The target was prefoldin subunit beta from an unclassified Candidatus Micrarchaeota archaeon.

Target sequence: MAEQQLTEGQKKDLGDYQSLQQQMQMLMMQKQQLAVAQAENKAAVEAVEKAEGKVYRFAGSVLVEKDKTALKEELANEAETLELRAKVIDKQEKQARERLAALVKKLETEFGGAKGE

Starting binder sequence: SRPARQAEQVLQFFGLSPENAQRVKSLLQEARDRLRRGARNVPLRLGPIRVRVIAKAGLIFVFIYLQIGPGTEEAAPVVLQDLDELRELIDAI

Computed backbone of the complex, before any changes:
Amino acid sequence: MAEQQLTEGQKKDLGDYQSLQQQMQMLMMQKQQLAVAQAENKAAVEAVEKAEGKVYRFAGSVLVEKDKTALKEELANEAETLELRAKVIDKQEKQARERLAALVKKLETEFGGAKGE
Amino acid sequence: SRPARQAEQVLQFFGLSPENAQRVKSLLQEARDRLRRGARNVPLRLGPIRVRVIAKAGLIFVFIYLQIGPGTEEAAPVVLQDLDELRELIDAI
Repeated sequence: MAEQQLTEGQKKDLGDYQSLQQQMQMLMMQKQQLAVAQAENKAAVEAVEKAEGKVYRFAGSVLVEKDKTALKEELANEAETLELRAKVIDKQEKQARERLAALVKKLETEFGGAKGE
Repeated sequence: SRPARQAEQVLQFFGLSPENAQRVKSLLQEARDRLRRGARNVPLRLGPIRVRVIAKAGLIFVFIYLQIGPGTEEAAPVVLQDLDELRELIDAI
């Protein structure tokens, strides 16, 4: 049972894959965090819409009374900001997936295409 | 386990439907069977999924492709230590 050694080029490309995979995992984690923030914002908007009486918002660990109309506007502005950030993350994810696909095809060629390896 | 974590990463990366996850599983099962019979480089396809599994340098390289449009594929590799890890990967998908 003889095992072949990896070439220096193959080692480098595998390392590049590992680095890009780590970048992809970071982007997916950021995307998940952003999706959670968007869901929380949506829930807050609905709760304020239905509220009868005073509304409150955390400022750090301190709970602060807010004007209902002012809070609605704050939540709407935050929703818009979250949407813009989501678009940036989606673009970065798409670009990273394209780079990964290209690198995977390169790896497949390097490991599968050479005779005697 | 390491192969189980890799399986979760593959599923999350592609966003595979249950049907496509089963396709990946079936293709990798066939590839493993061929590797056990002595094949070293196994290309297989089922629907929008294609795989290539290569035994080289004492490792198992699993290349998974998902077709997402005309001429467009998403791709991910998995590097495994042996056929037992491949079995674990298959079981976790």

All structures and binding effects described here came from computation, and none was measured.

The first variant carried F14K in the binder's first helix, where Phe14 only grazed the target's Arg97. The replacement was predicted to be deleterious, and the starting design remained the running best. The model could not place the variant on the target with confidence. A lysine here would have brought a positive charge close to an arginine, and losing the ring may also have loosened the binder's own core.

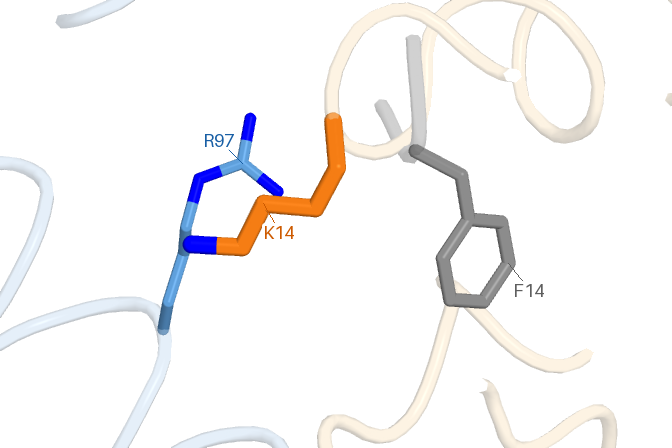
F14K overlaid on the earlier design's pose near Arg97, with the old side chain in gray, the new one in orange and target residues in blue. Dashes in these pictures mark polar contacts in a single prediction; some don't hold up in repeat predictions, and the text doesn't count them.

F63D changed the binder's third strand, where Phe63 lay against the target's Val104, Leu107 and Glu108. This variant was less likely to bind, by the model, and had no reliable pose. Aspartate probably suited the site poorly on two grounds: it offered little to the nonpolar valine and leucine, and it put a negative charge beside the glutamate.

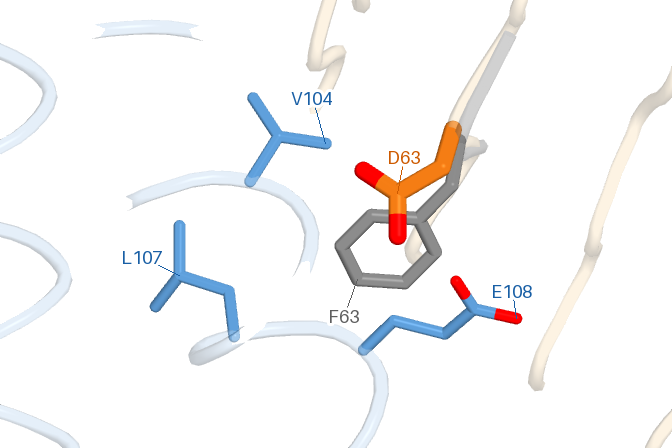
F63D overlaid on the earlier design's pose, with the target's Val104, Leu107 and Glu108.

On the same strand, F61H replaced a phenylalanine that rested against the target's Phe111. The predicted effect was negative, and no dependable complex emerged. Histidine kept a flat ring, but a smaller and more polar one, which would likely have been harder to bury against a hydrophobic neighbor.

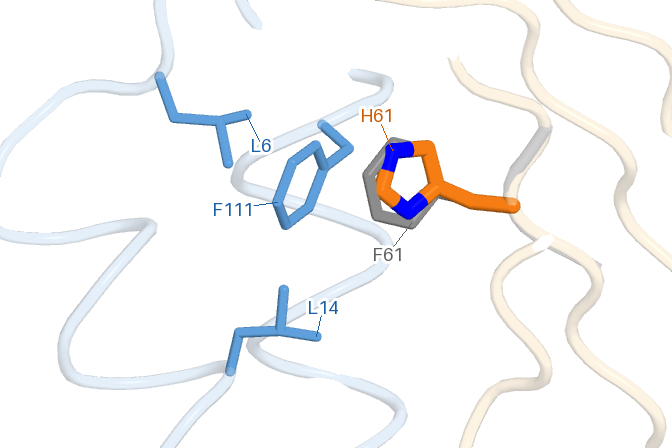
F61H overlaid on the earlier design's pose, with the target's Leu6, Leu14 and Phe111.

R52Y altered the binder's second strand, where Arg52 lay along the target's Glu108 and formed a salt bridge with it. The variant was predicted to bind more weakly. Its position on the target was uncertain, so no new contacts could be assigned. Tyrosine can donate a hydrogen bond but has no positive charge, and the missing ion pair was a plausible cause.

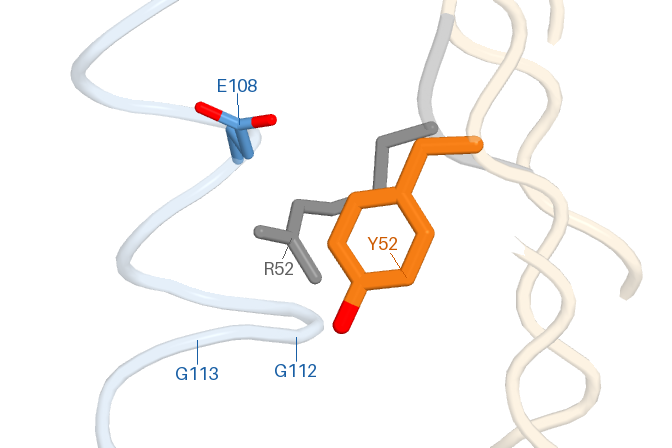
R52Y beside the target's Glu108, Gly112 and Gly113.

The next variant combined Q9H and A75F. Gln9, in the binder's first helix, had made a hydrogen bond to the target's Gln21, while Ala75, in the fourth strand, sat against the target's Ala101 and Val104. Together they were predicted to be deleterious, and the pose became unreliable. Phenylalanine may have been too large for the alanine's space, or histidine may have missed the hydrogen bond. Neither replacement was tested alone, so the responsibility could not be divided.

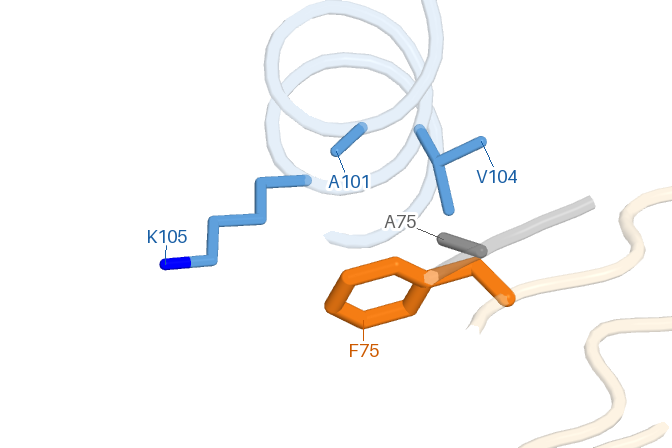
A75F with the target's Ala101, Val104 and Lys105.

F61Y added a hydroxyl to the binder ring that contacted the target's Phe111. By the model, this variant was less likely to bind, and it yielded no trustworthy placement. Histidine and tyrosine had both kept an aromatic ring while adding polarity, which suggested that this site preferred a purely nonpolar side chain. A buried polar group is costly unless it finds a hydrogen-bonding partner.

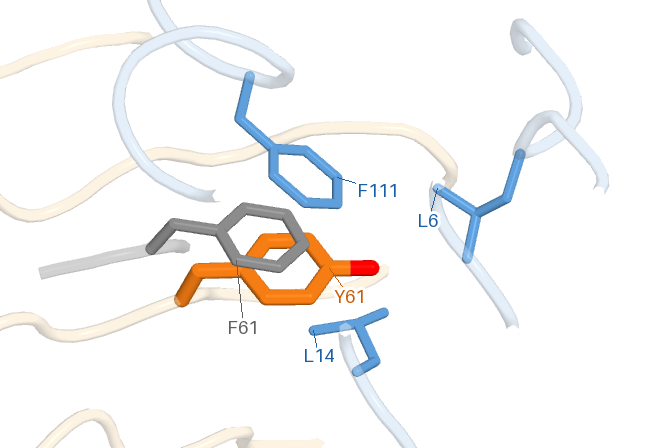
F61Y with the target's Leu6, Leu14 and Phe111.

Y65F removed a hydroxyl from the binder's third strand. Tyr65 had leaned on the target's Val104, Lys105 and Glu108 and donated a hydrogen bond to Glu108. The predicted effect was strongly positive, and this variant became the running best. Phe65 touched the same residues without the hydrogen bond, so the ring appeared to be the useful part. The hydroxyl may have constrained how it settled in this particular design, but the contacts did not explain so large a gain.

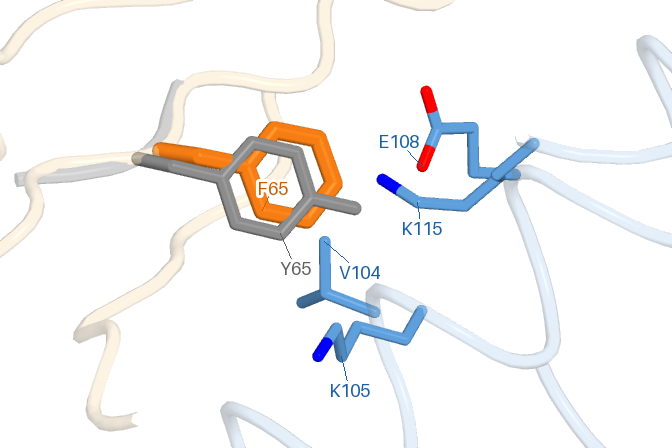
Y65F among the target's Val104, Lys105, Glu108 and Lys115.

With Phe65 now in place, R50G removed a side chain from the binder's second strand that had formed a salt bridge with the target's Glu108. The variant was predicted to bind much more weakly, and the model found no convincing arrangement for it. The lost charge pair was a likely reason. Glycine also tends to destabilize beta strands, which could have added to the cost.

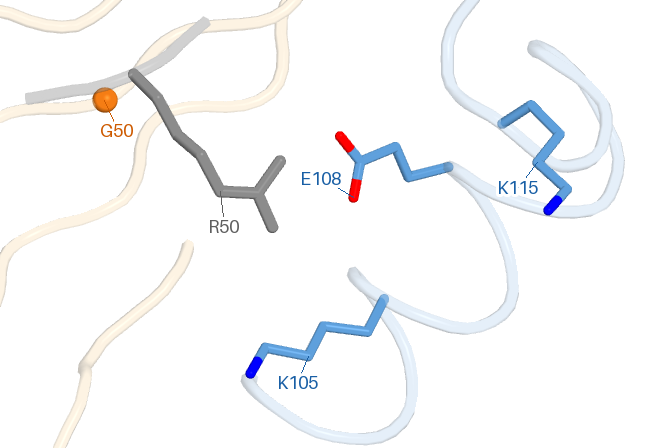
R50G with the target's Lys105, Glu108 and Lys115.

E73D shortened an acidic side chain in the binder's fourth strand, where Glu73 paired with the target's Lys105. It was predicted to be neutral and was not carried forward. Asp73 made the same salt bridge, presumably because the long, flexible lysine could adjust to a partner with one methylene fewer.

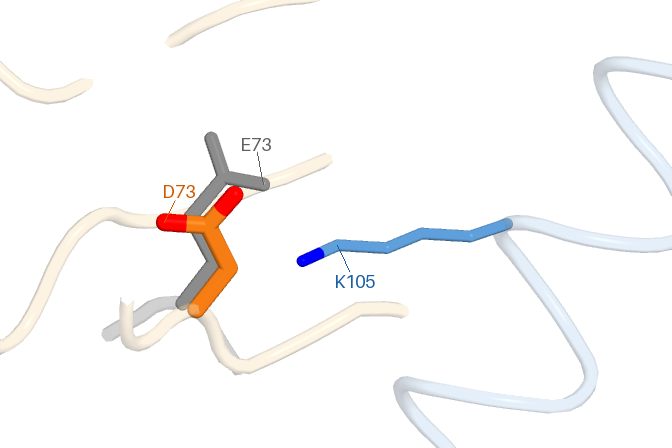
E73D next to the target's Lys105.

Q9R changed the binder's Gln9, which in the running best made only light contact with the target's Gln21 and Gln25. Predicted binding was essentially unchanged, so glutamine stayed. Arg9 brushed the same glutamines just as lightly. This position seemed exposed enough to take a longer, charged side chain without gaining anything from it.

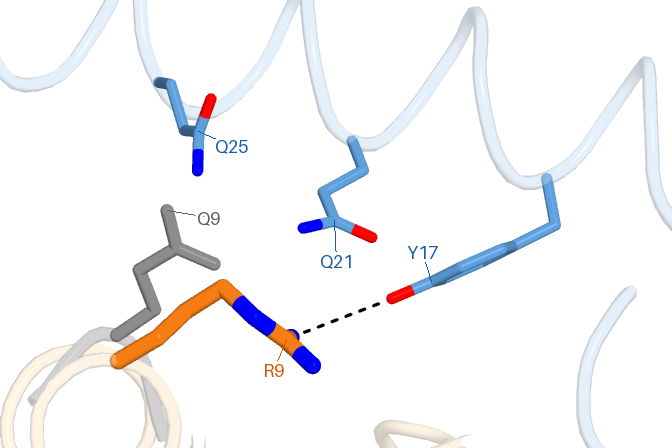
Q9R near the target's Tyr17, Gln21 and Gln25.

F63I replaced the binder's Phe63, which by then touched the target's Phe111 as well as Val104, Leu107 and Glu108. The replacement was predicted to be strongly deleterious, and the variant had no credible bound pose. Isoleucine is hydrophobic and comfortable in a strand, so those properties alone were evidently insufficient. Like aspartate earlier, it probably lacked the reach and broad face needed to cover this patch.

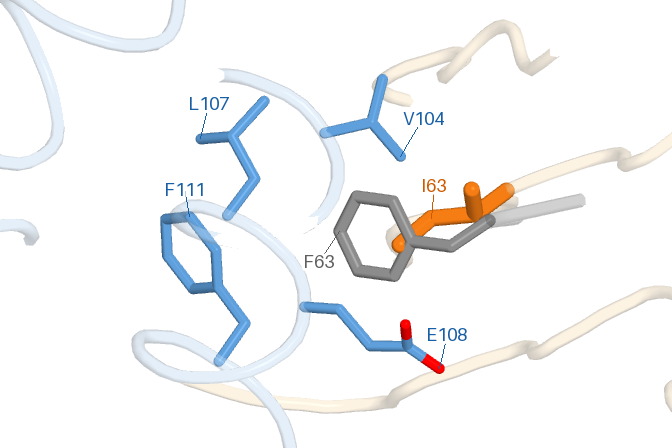
F63I with the target's Val104, Leu107, Glu108 and Phe111.

R45N lay in the binder's first strand, where Arg45 had no lasting contact with the target. The predicted effect was neutral, and the running best was kept. Asn45 found no steady partner either. Removing a positive charge therefore seemed harmless here, in contrast to the replacements of the binder arginines that engaged the target's Glu108.

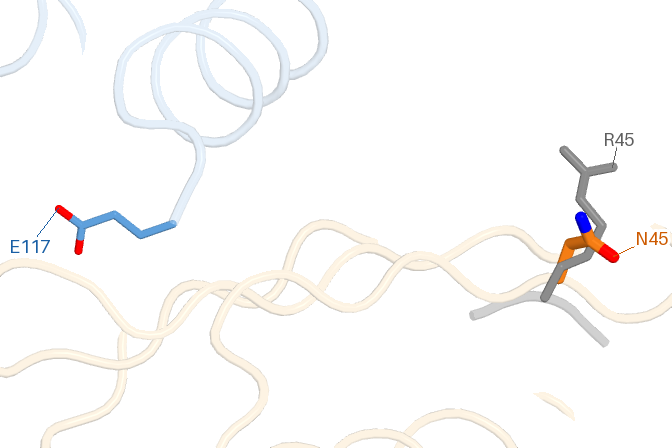
R45N and the target's Glu117.

R50E reversed the charge of the binder's Arg50, a salt-bridge partner of the target's Glu108. By the model, the variant was far less likely to bind, and it could not be placed reliably. An attraction had probably turned into repulsion between carboxylates. Because glutamate and glycine both did poorly, the loss of the arginine looked like the common cause, more than glycine's flexibility.

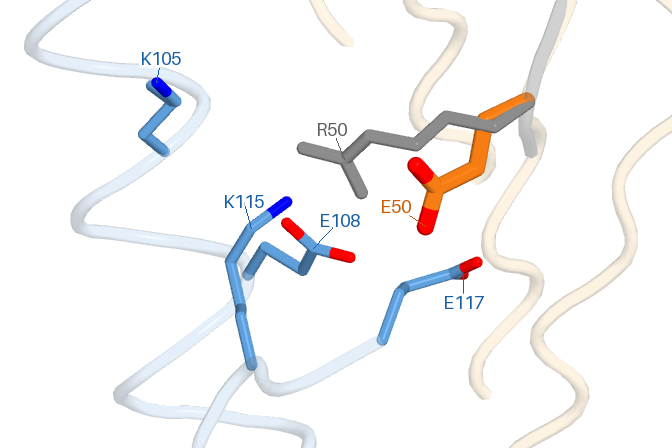
R50E overlaid on the earlier design's pose, with the target's Lys105, Glu108, Lys115 and Glu117.

R50F and F63A then came together. The binder's Arg50 had supplied its salt bridge to the target's Glu108, and its Phe63 had covered the target's Val104, Leu107, Glu108 and Phe111. The predicted effect was strongly negative, with no well-defined complex. Phenylalanine could not pair with an acid, and alanine would have left a gap over the hydrophobic patch. Both positions had been sensitive on their own, so either replacement might have been enough.

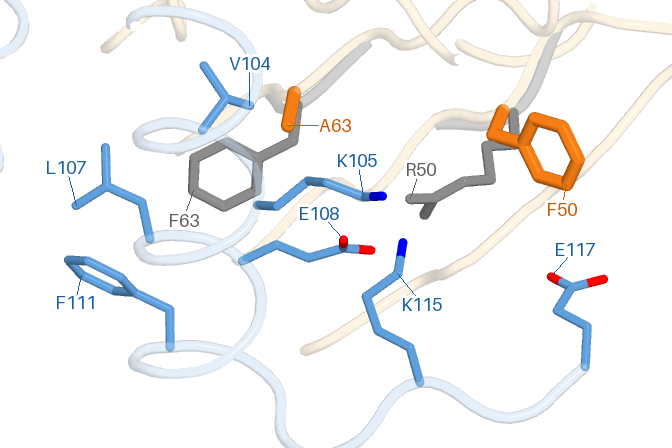
R50F and F63A overlaid on the earlier design's pose, with the target's Val104, Lys105, Leu107, Glu108, Phe111, Lys115 and Glu117.

A76W enlarged a residue in the binder's fourth strand, where Ala76 had scarcely reached the target's Val104. This variant was predicted to bind more tightly and became the running best. Trp76 nestled against the target's Gln21, Met24 and Leu100, probably filling room that alanine had left empty between two helical stretches of the target.

Neighboring contacts shifted too. The binder's Pro77 now touched the target's Gln21, and its backbone hydrogen bond moved there from Tyr17. The binder's Val79 gained contact with the target's Tyr17, while Phe65 lost contact with the target's Lys105.

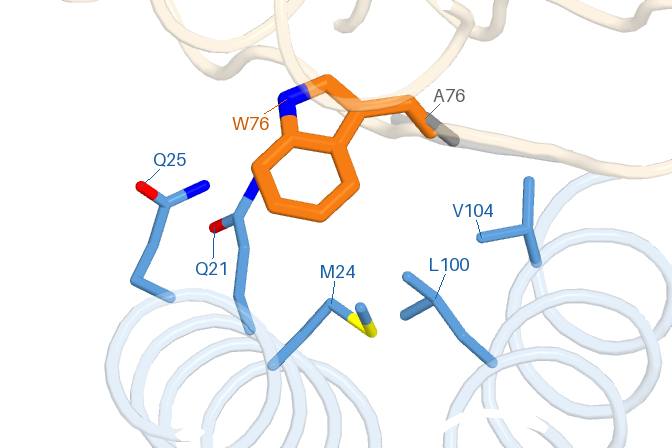
A76W among the target's Gln21, Met24, Gln25, Leu100 and Val104.

E74D shortened the binder's Glu74, which formed a salt bridge from the fourth strand to the target's Arg97. The replacement was predicted to be neutral, and the running best stayed as it was. Asp74 preserved the bridge. As at the binder's position 73, either length of acid appeared adequate opposite a flexible basic side chain.

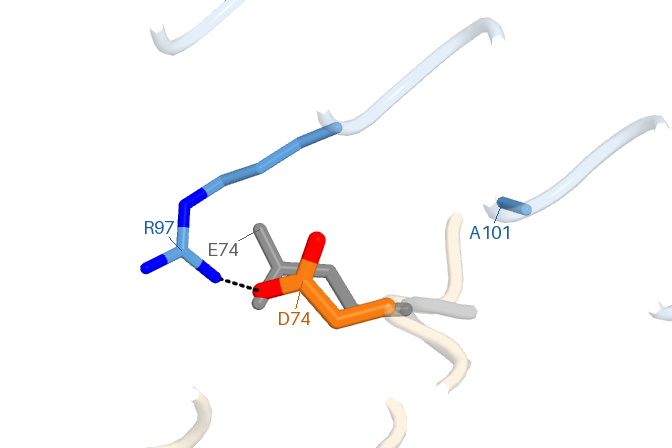
E74D with the target's Arg97 and Ala101.

Another variant paired E74D with P77L on that strand. The binder's Glu74 had bridged to the target's Arg97, and its Pro77 had touched the target's Tyr17, Gln21 and Val104, with a backbone hydrogen bond to Gln21. The pair was predicted to be beneficial, and both replacements entered the running best. Asp74 kept its salt bridge, and since E74D alone had changed little, the gain most likely came from P77L.

Leu77 lay against the target's Tyr17 and Val104, and its backbone hydrogen-bonded to both Tyr17 and Gln21. Leucine offers a longer nonpolar side chain and a less restricted backbone than proline, which may have let the strand sit better. Elsewhere, the binder's Ala57 gained a backbone-to-backbone hydrogen bond with the target's Gln4, Phe65 regained contact with the target's Lys105, and Val79 lost its contact with the target's Tyr17.

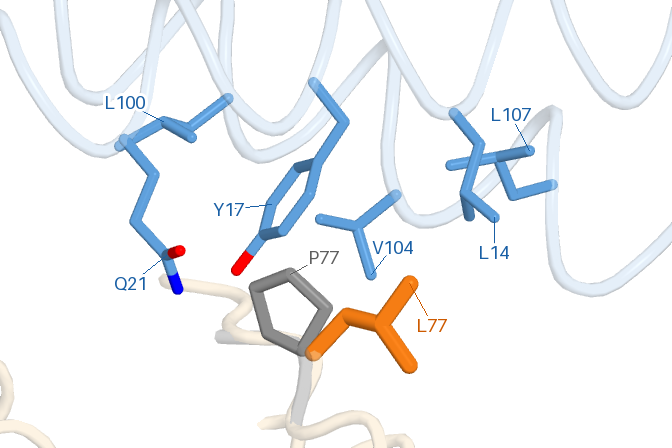
P77L with the target's Leu14, Tyr17, Gln21, Leu100, Val104 and Leu107.

F65Y returned the hydroxyl to the binder's Phe65, whose ring rested on the target's Val104, Lys105 and Glu108. The predicted effect was neutral, so phenylalanine was retained. Tyr65 kept those contacts and restored the hydrogen bond to Glu108, with no apparent benefit. The large earlier advantage of phenylalanine thus seemed to depend on the surrounding design. Perhaps the fourth-strand replacements had steadied the interface enough for either ring to serve.

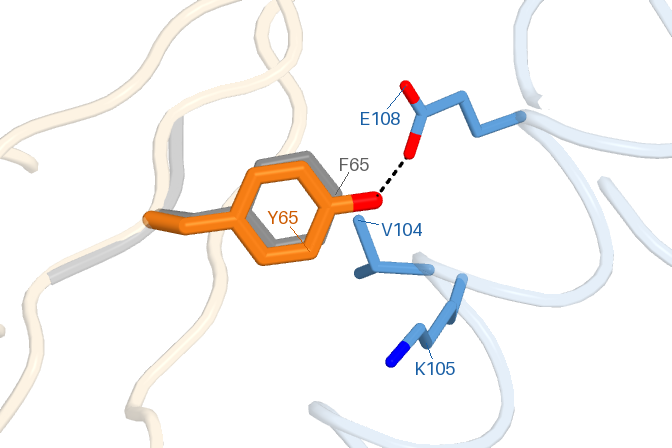
F65Y against the target's Val104, Lys105 and Glu108.

The best design overall carried Y65F, E74D, A76W and P77L. It was predicted to bind much more tightly than the starting design, and its interface was modelled with confidence.

Final binder sequence: SRPARQAEQVLQFFGLSPENAQRVKSLLQEARDRLRRGARNVPLRLGPIRVRVIAKAGLIFVFIFLQIGPGTEDAWLVVLQDLDELRELIDAI

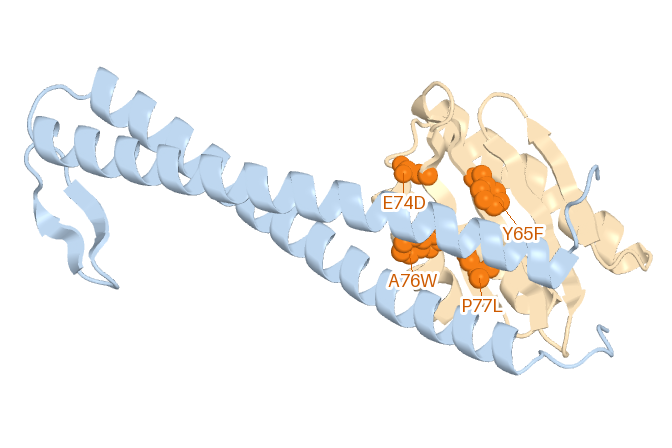
The whole final complex, with the target in pale blue, the binder in pale orange and side chains that differ from the start as orange spheres.

Overall, the predictions favored broad nonpolar coverage of the target's helical surface. On the binder, that meant Phe63 over the target's Val104, Leu107 and Phe111, and Phe61 against the target's Leu6, Leu14 and Phe111. They also favored tryptophan at binder position 76, reaching the target's Gln21, Met24 and Leu100, and leucine at 77, beside the target's Tyr17 and Val104. Binder position 65 did well with phenylalanine, although tyrosine matched it in the final background. The binder's Phe13 also contacted the target's Met24, Met28, Arg97 and Leu100, but was never varied.

Around this core, the predictions favored complementary charges: binder arginines at 50 and 52 facing the target's Glu108, and an acid of either length at 74 facing its Arg97. Either acid also served at binder position 73, while 9 and 45 tolerated the single replacements tried. The changes to avoid, by the model, were polar rings at binder position 61, smaller or charged side chains at 63, lysine at 14, the combination of Q9H with A75F, and the loss of either arginine paired with the target's Glu108.